# Mutating an antibody Fv against Frizzled-5

The target is the FZ domain of human Frizzled-5.

Target sequence (residues cited without a prefix): SKAPVCQEITVPMCRGIGYNLTHMPNQFNHDTQDEAGLEVHQFWPLVEIQCSPDLRFFLCSMYTPICLPDYHKPLPPCRSVCERAKAGCSPLMRQYGFAWPERMSCDRLPVLGRDAEVLCMDY

Starting Fv (heavy chain H: and light chain L:, each numbered sequentially): VH: QVQLVQSGAEVKKPGSSVKVSCKASGYTSTSFEISWVRQAPGQGLEYLGIIDIEDGDTNYNEKFKGRVTITADKSTSTAYMELSSLRSEDTAVYYCARDADGETLASLDLDVWGQGTMVTVSS VL: DVVMTQSPLSLPVTLGQPASISCRSSQSADNIFGKTKLYWFQQRPGQSPRRLIYEASNRASGVPDRFSGSGSGTDFTLKISRVEAEDVGVYYCMQFGNGQMTFGQGTKLEIK

Structure prediction before any mutation:
Amino acid sequence: SKAPVCQEITVPMCRGIGYNLTHMPNQFNHDTQDEAGLEVHQFWPLVEIQCSPDLRFFLCSMYTPICLPDYHKPLPPCRSVCERAKAGCSPLMRQYGFAWPERMSCDRLPVLGRDAEVLCMDY
Amino acid sequence: QVQLVQSGAEVKKPGSSVKVSCKASGYTSTSFEISWVRQAPGQGLEYLGIIDIEDGDTNYNEKFKGRVTITADKSTSTAYMELSSLRSEDTAVYYCARDADGETLASLDLDVWGQGTMVTVSS
Amino acid sequence: DVVMTQSPLSLPVTLGQPASISCRSSQSADNIFGKTKLYWFQQRPGQSPRRLIYEASNRASGVPDRFSGSGSGTDFTLKISRVEAEDVGVYYCMQFGNGQMTFGQGTKLEIK
């Protein structure tokens, strides 16, 4: 049988977010955490400004997805986490001439409790 | 294959309102922005405002003193621009436009433009 | 408020000769993400605007390499190395700053 190979999070922005293990590749097809880290680092100005208390967790849940050794299904962030991050940060992004990325569309993420067979993270 | 198709030309009396639609097609996501720009005959381009189709958040050019209202119908991927208290100076071609897609930090750079909607305000 | 000033406003050019259009902004187009939010558009007679240059110097897809953009901060230039008949139209610079898109007045390019 196959199980995901969990590895400790090494992306500096994503340490201390509430879980310590991730797996690659991620949904963006980054093969290594170094690759994921280079891309997610582009958001660092927004994380530093703290436009949303949910942004860092949201980004990290997408780029360094949680890895649970005994659970082999995807565990994405819930739509509500995305919506809170977007509500706080999208206006600032627009001020600088950027849109909320399509690959981070909140409508693509599961709603907590809508499908009993689909789990997602919401804190 | 991304296309923006606008509603047809309109002739309006001073003091009335006009509502122009912009239907987006060729998308796989509802996470994008639509900007509105107008052009009076023989004149330059003038920004009116922008809407995020996914969450309905807007930003407006303050010059229009609350006369412009931009809305969206996410289920049909359609944005609407309504301009009230029309004056002869509002005679113009009204364009919708959207950004290029697929980037980590998606730029608001008006890559795709609608065909334009002529609005004529005459007594 | 951002003010965008184009020069010249009218540009008659002999076919095959170079053309240069200047755009000056009252505020820097650079931002904290390291991007220059300055754009050039072409509008041929009777058509919708078409993006030529994004982020000051990058040609949009399908734009011939005779078009080039340069500049940083507040001063930007669009150059056409050899003007062709299809280049007739009005050229606009645009800056995205402070949540607003601001267009220059336009430069009308004509073949003399």

Nothing here rests on measurement; all structures and outcomes are predicted.

## Step 1: H:S29, H:D101, H:S107 and L:G99

This variant combines S to Q at position H:29 (CDR-H1), D to K at H:101 and S to H at H:107 (both CDR-H3), and G to Y at L:99 (CDR-L3). Predicted binding shows a large loss relative to the starting design, which remains the template, the best design so far.

H:K101 escapes the like charge of E102 only to meet another in K86. L:Y99 trades a backbone hydrogen bond with Q95 for a hydrogen bond to P91 and added packing, and H:Q29 hydrogen-bonds to E102. Elsewhere, H:D52 loses its salt bridge with K86. Disturbed charge pairing may contribute, but no single mutation can be blamed.

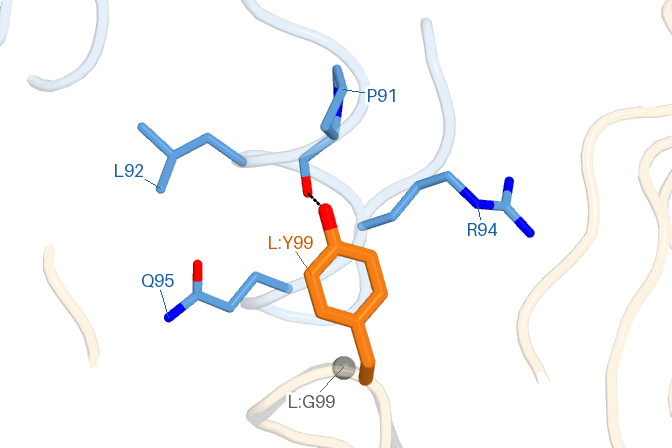
G to Y at position L:99 beside P91, R94 and Q95, with the old side chain gray, the new one orange and target residues blue. Dashes in these pictures mark polar contacts in a single prediction; some don't hold up in repeat predictions, and the text doesn't count them.

## Step 2: H:E54 and H:L105

Following E to K at position H:54 (CDR-H2) and L to M at H:105 (CDR-H3), the target is expected to be bound far worse than by the template.

H:K54 pairs with D107 but gives up the glutamate's salt bridge with K86 and its hydrogen bonds to the C106 and D107 backbone. The bridges from H:D52 to K86 and H:D57 to R94 also disappear. H:M105 keeps F43 and F98, exchanging Q42 for L46 and M93. The broken bridges are a plausible cause, though neither mutation is tested alone.

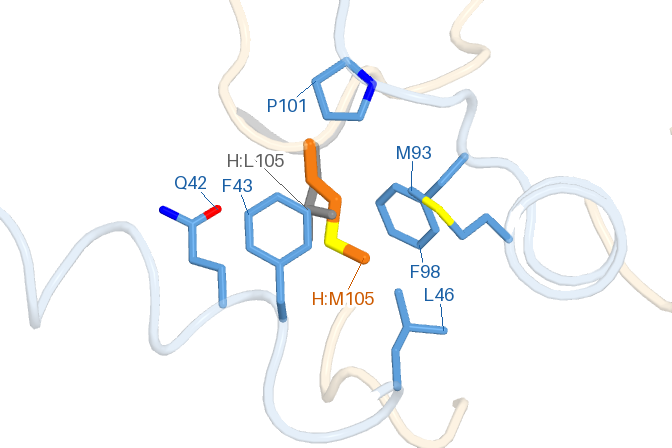
L to M at position H:105, among Q42, F43, L46, M93 and F98.

## Step 3: H:T104

As a result of T to V at position H:104 (CDR-H3), predicted affinity is neither gained nor lost, and the template stays.

Valine resembles threonine in shape and still rests against E39, Q42 and F43, but lacks the hydroxyl. The hydrogen bond to E39 goes, apparently at little cost.

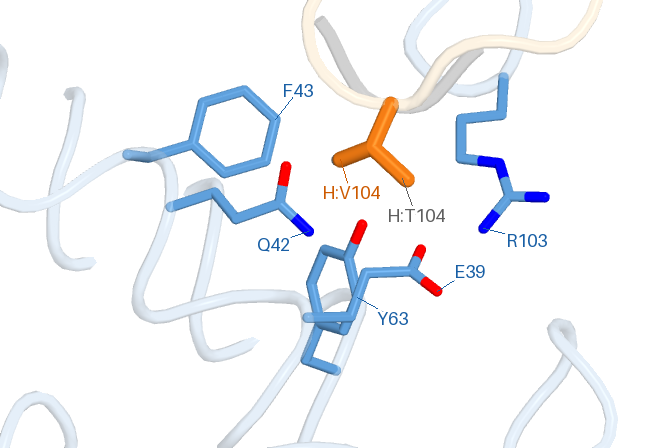
T to V at position H:104, beside E39, Q42 and F43.

## Step 4: H:S107

S to M at position H:107 (CDR-H3) gives a poorer predicted binder than the template and is dropped.

Both residues only graze G97 and F98, so the longer side chain adds no real packing. Nearby, H:T104 loses contact with Q42, suggesting that the extra bulk shifts the loop.

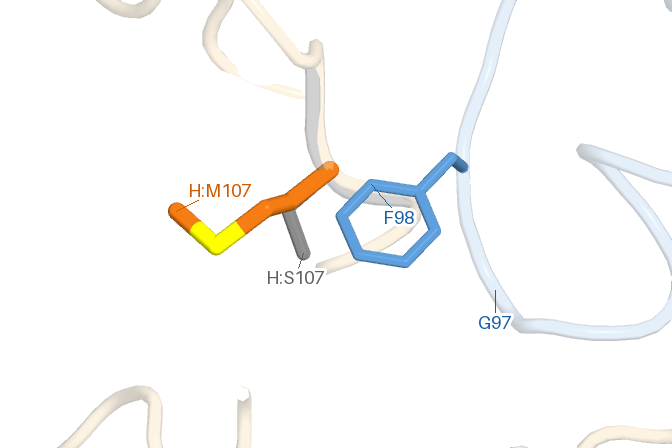
S to M at position H:107, near G97 and F98.

## Step 5: H:A106

The mutation is A to P at position H:106 (CDR-H3). The predicted verdict is a slight gain, and the variant becomes the template.

Proline keeps alanine's packing and backbone hydrogen bond with A99, and its ring also reaches P101. This added nonpolar contact, perhaps with a stiffer loop, may account for the gain.

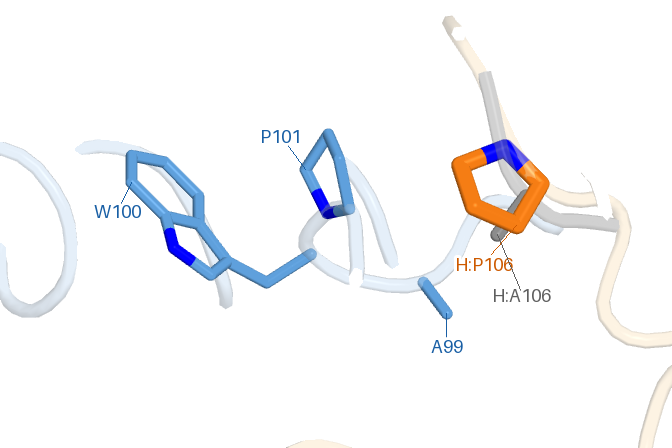
A to P at position H:106, beside A99, W100 and P101.

## Step 6: H:I50

For I to Q at position H:50 (CDR-H2), the computed result is a loss of binding relative to the template.

Isoleucine only brushes R94 here, whereas glutamine lies against it. Meanwhile, H:E33 loses its packing on A99. The contacts do not settle the cause; a polar amide may fit the binder's own surroundings less well than isoleucine.

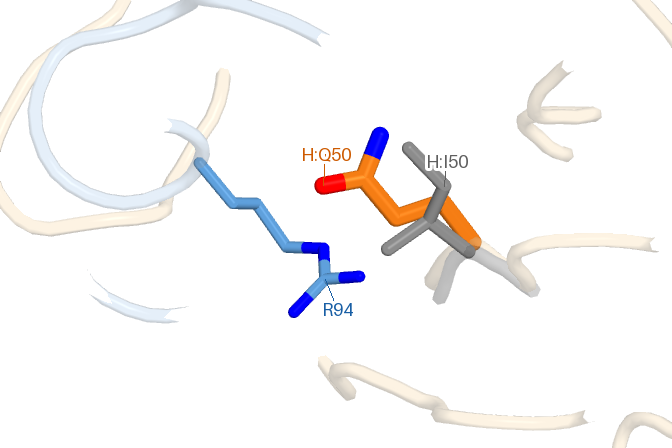
I to Q at position H:50, next to R94.

## Step 7: H:T104 and L:K35

Following T to V at position H:104 and K to R at L:35 (CDR-L1), the target is predicted to be bound about as well as by the template, which is retained.

Valine again keeps its packing without the E39 hydrogen bond, and arginine lies on F98 as lysine does. H:L105 loses contact with Q42 and L:N31 loses its hydrogen bond to the Y96 backbone, with no evident net penalty.

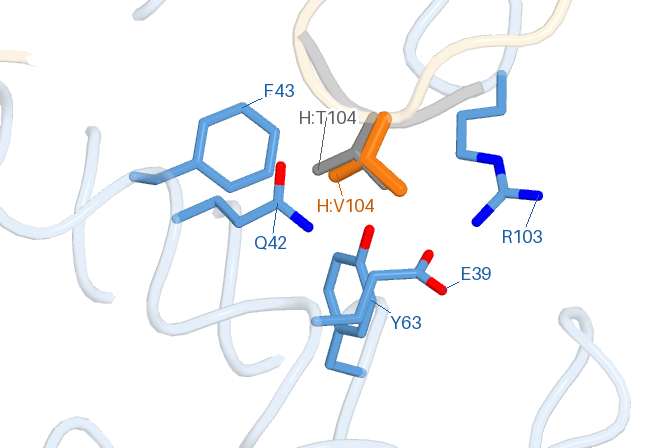
T to V at position H:104, with E39, Q42, F43 and Y63.

## Step 8: H:S31

As a result of S to I at position H:31 (CDR-H1), modelled affinity falls, so serine stays.

Serine sits against S105, while isoleucine finds no stable contact. Its neighbours rearrange, with H:F32 meeting P101 and E102 and H:S29 hydrogen-bonding to R108. The larger, branched side chain probably cannot fit where serine does.

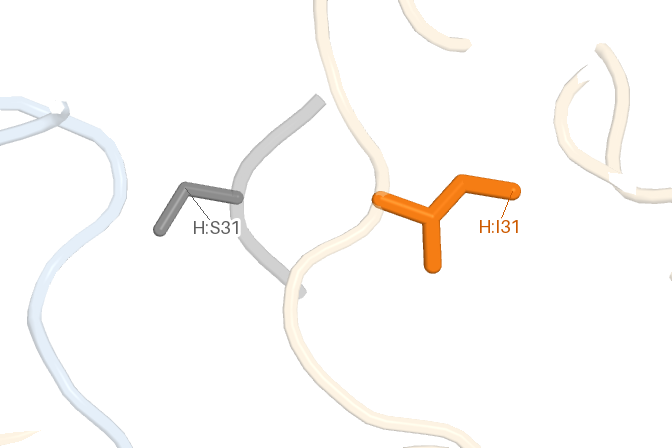
S to I at position H:31, with the old binder overlaid on the new pose and no target residue near enough to draw.

## Step 9: L:F96

F to A at position L:96 (CDR-L3) gives a far poorer predicted binder than the template.

The phenyl ring lies against R94 and G97. Without it, the Fv cannot be placed reliably on the target, so the new contacts are unknown. The ring may both cover this patch and support the surrounding binder loops.

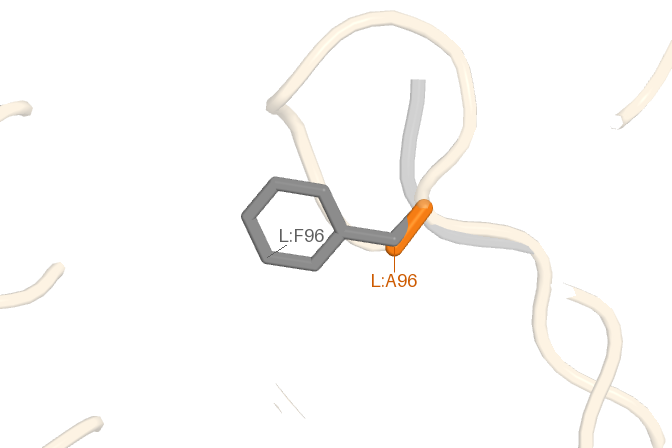
F to A at position L:96, with the old binder superimposed on the new pose and no target residue within drawing range.

## Step 10: H:D99 and L:G99

The mutations are D to W at position H:99 (CDR-H3) and G to N at L:99 (CDR-L3). The predicted verdict is a loss, and neither is kept.

Both original residues make only marginal contact in this template. H:W99 now presses on A99 and E102, and L:N99 on Q95, but packing is lost between H:E33 and A99, H:L105 and Q42, and L:K37 and F98. Added bulk at either site may displace existing contacts.

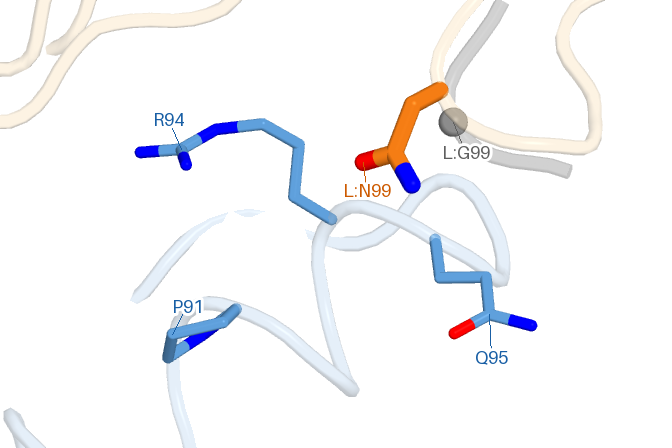
G to N at position L:99, near P91, R94 and Q95.

## Step 11: H:T104

T to V at position H:104 is examined alone again, now with H:P106 present. Predicted binding is level with the template, which stays.

Packing on E39, Q42 and F43 again survives the loss of the hydrogen bond, suggesting that shape matters more than polarity here. Comparison with step 7 implies that L:R35 is also roughly neutral in this background.

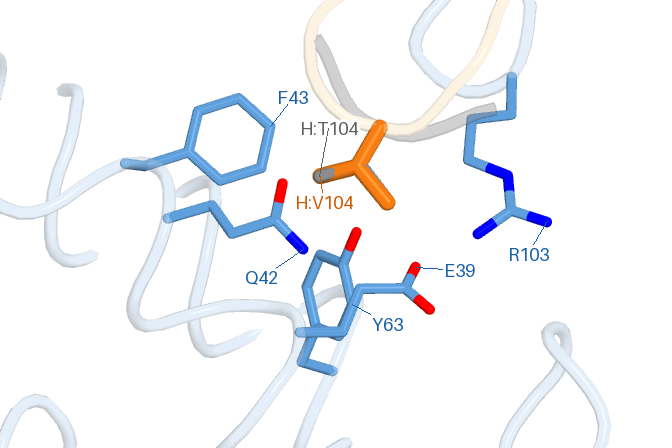
T to V at position H:104, shown with E39, Q42, F43 and R103.

## Step 12: L:G97

Following G to N at position L:97 (CDR-L3), the target is expected to be bound about as well as by the template, and the mutation is not adopted.

Asparagine, like glycine, only skims Q95. There seems to be room for this side chain but no useful partner for it.

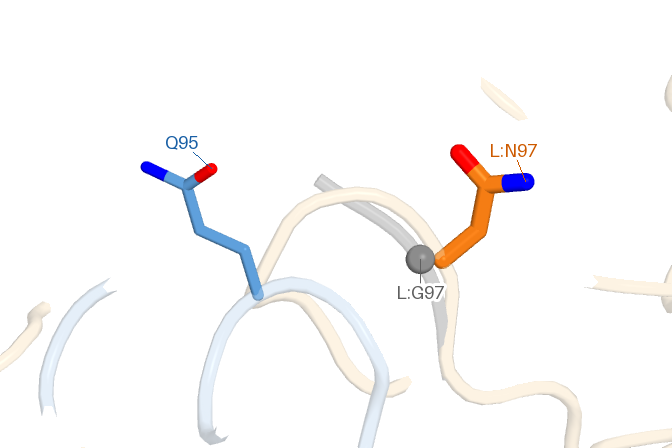
G to N at position L:97, near Q95.

## Step 13: H:E33, H:E103, H:T104 and L:I32

This step combines E to Y at position H:33 (CDR-H1), E to G at H:103 and T to V at H:104 (both CDR-H3), and I to R at L:32 (CDR-L1). Predicted affinity rises, and all four enter the template.

H:Y33 keeps the packing on A99 and adds a hydrogen bond to the W100 backbone, a dual role suited to a ring bearing a hydroxyl. L:R32 stays on Y96 and reaches I49 instead of P45. H:G103 loses the glutamate's faint contact with P101, while H:V104 packs as before. Valine is neutral alone, so the gain probably involves the other mutations, whose shares cannot be separated.

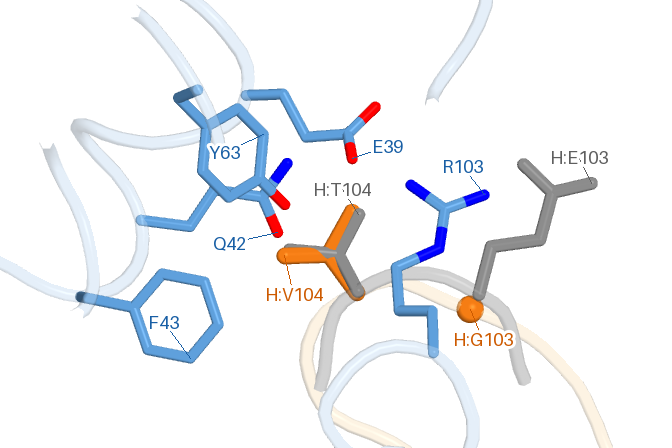
T to V at position H:104 and E to G at H:103, with E39, Q42, F43 and R103.

## Step 14: H:G102 and L:K35

G to E at position H:102 (CDR-H3) with K to R at L:35 (CDR-L1) gives a better predicted binder, and both are carried forward.

Neither residue at H:102 holds a lasting target contact, and L:R35 keeps lysine's packing on F98. Elsewhere, H:Y27 and H:D101 gain hydrogen bonds to the target's E102, while H:D55 loses a salt bridge with K86. The earlier neutrality of L:R35 hints at an indirect effect of H:E102, but the template has since changed, and the contacts offer no clear explanation.

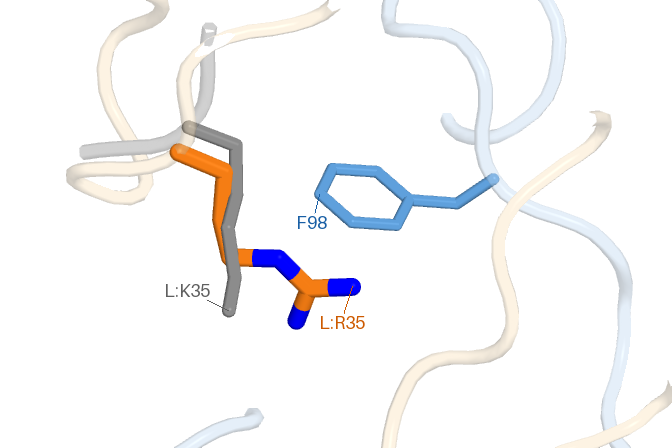
K to R at position L:35, beside F98.

## Step 15: L:K37

The mutation is K to M at position L:37 (CDR-L1). The predicted verdict is a slight gain, and it joins the template.

Lysine touches G97 and hydrogen-bonds to its backbone. Methionine gives up that bond but covers both G97 and F98, and H:S31 and H:E54 gain packing elsewhere. An uncharged side chain of similar length plausibly suits this nonpolar patch better.

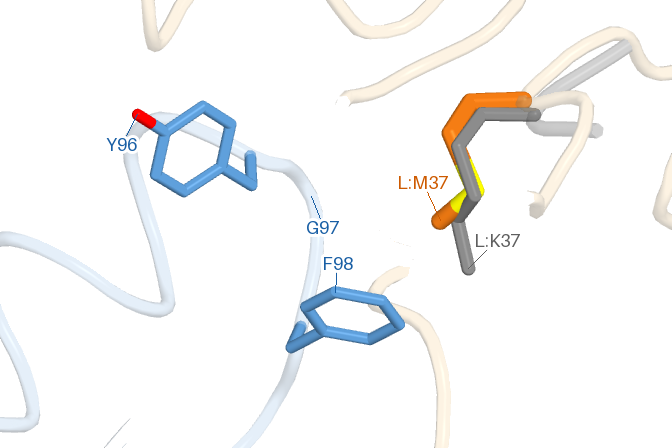
K to M at position L:37, beside Y96, G97 and F98.

## The final design

The step 15 variant is the best overall, with a confidently modelled interface and far better predicted binding than the start. It carries H:Y33, H:E102, H:G103, H:V104, H:P106, L:R32, L:R35 and L:M37.

Final sequence: VH: QVQLVQSGAEVKKPGSSVKVSCKASGYTSTSFYISWVRQAPGQGLEYLGIIDIEDGDTNYNEKFKGRVTITADKSTSTAYMELSSLRSEDTAVYYCARDADEGVLPSLDLDVWGQGTMVTVSS VL: DVVMTQSPLSLPVTLGQPASISCRSSQSADNRFGRTMLYWFQQRPGQSPRRLIYEASNRASGVPDRFSGSGSGTDFTLKISRVEAEDVGVYYCMQFGNGQMTFGQGTKLEIK

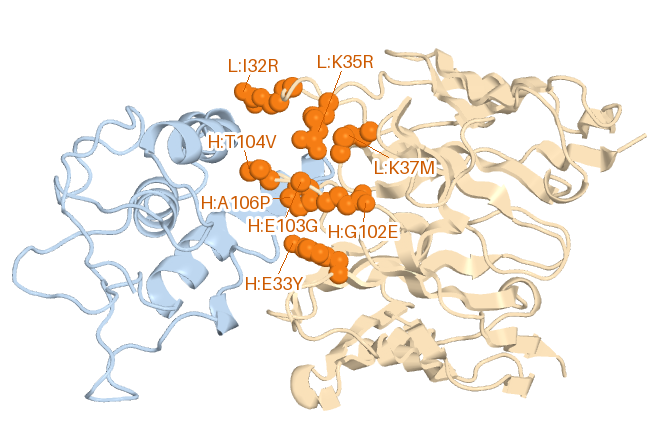
The final complex, with the target pale blue, the binder pale orange and side chains that differ from the start as orange spheres.

## What Frizzled-5 wants from a binder

The predictions favor nonpolar cover for the target's Y96 to P101 stretch and the helical residues nearby. This comes from aromatic L:F33 and L:F96 and aliphatic H:L105, H:P106, H:L108 and L:M37, supported by hydrogen bonds to the target backbone, including that of H:Y33 to W100. At H:104, threonine and valine serve equally well.

They also favor keeping the charge pairs: acidic H:D52, H:E54 and H:D55 around K86, H:D57 opposite R94, and framework H:K74 opposite D107.

They argue against removing the L:F96 ring, putting glutamine at H:50, or replacing the small serines at H:31 and H:107 with bulky residues. Lysine at H:54 or H:101 and larger residues at H:99 or L:99 are suspect too, though tested only in combinations. New contacts seem to help most when they leave the existing interface largely in place.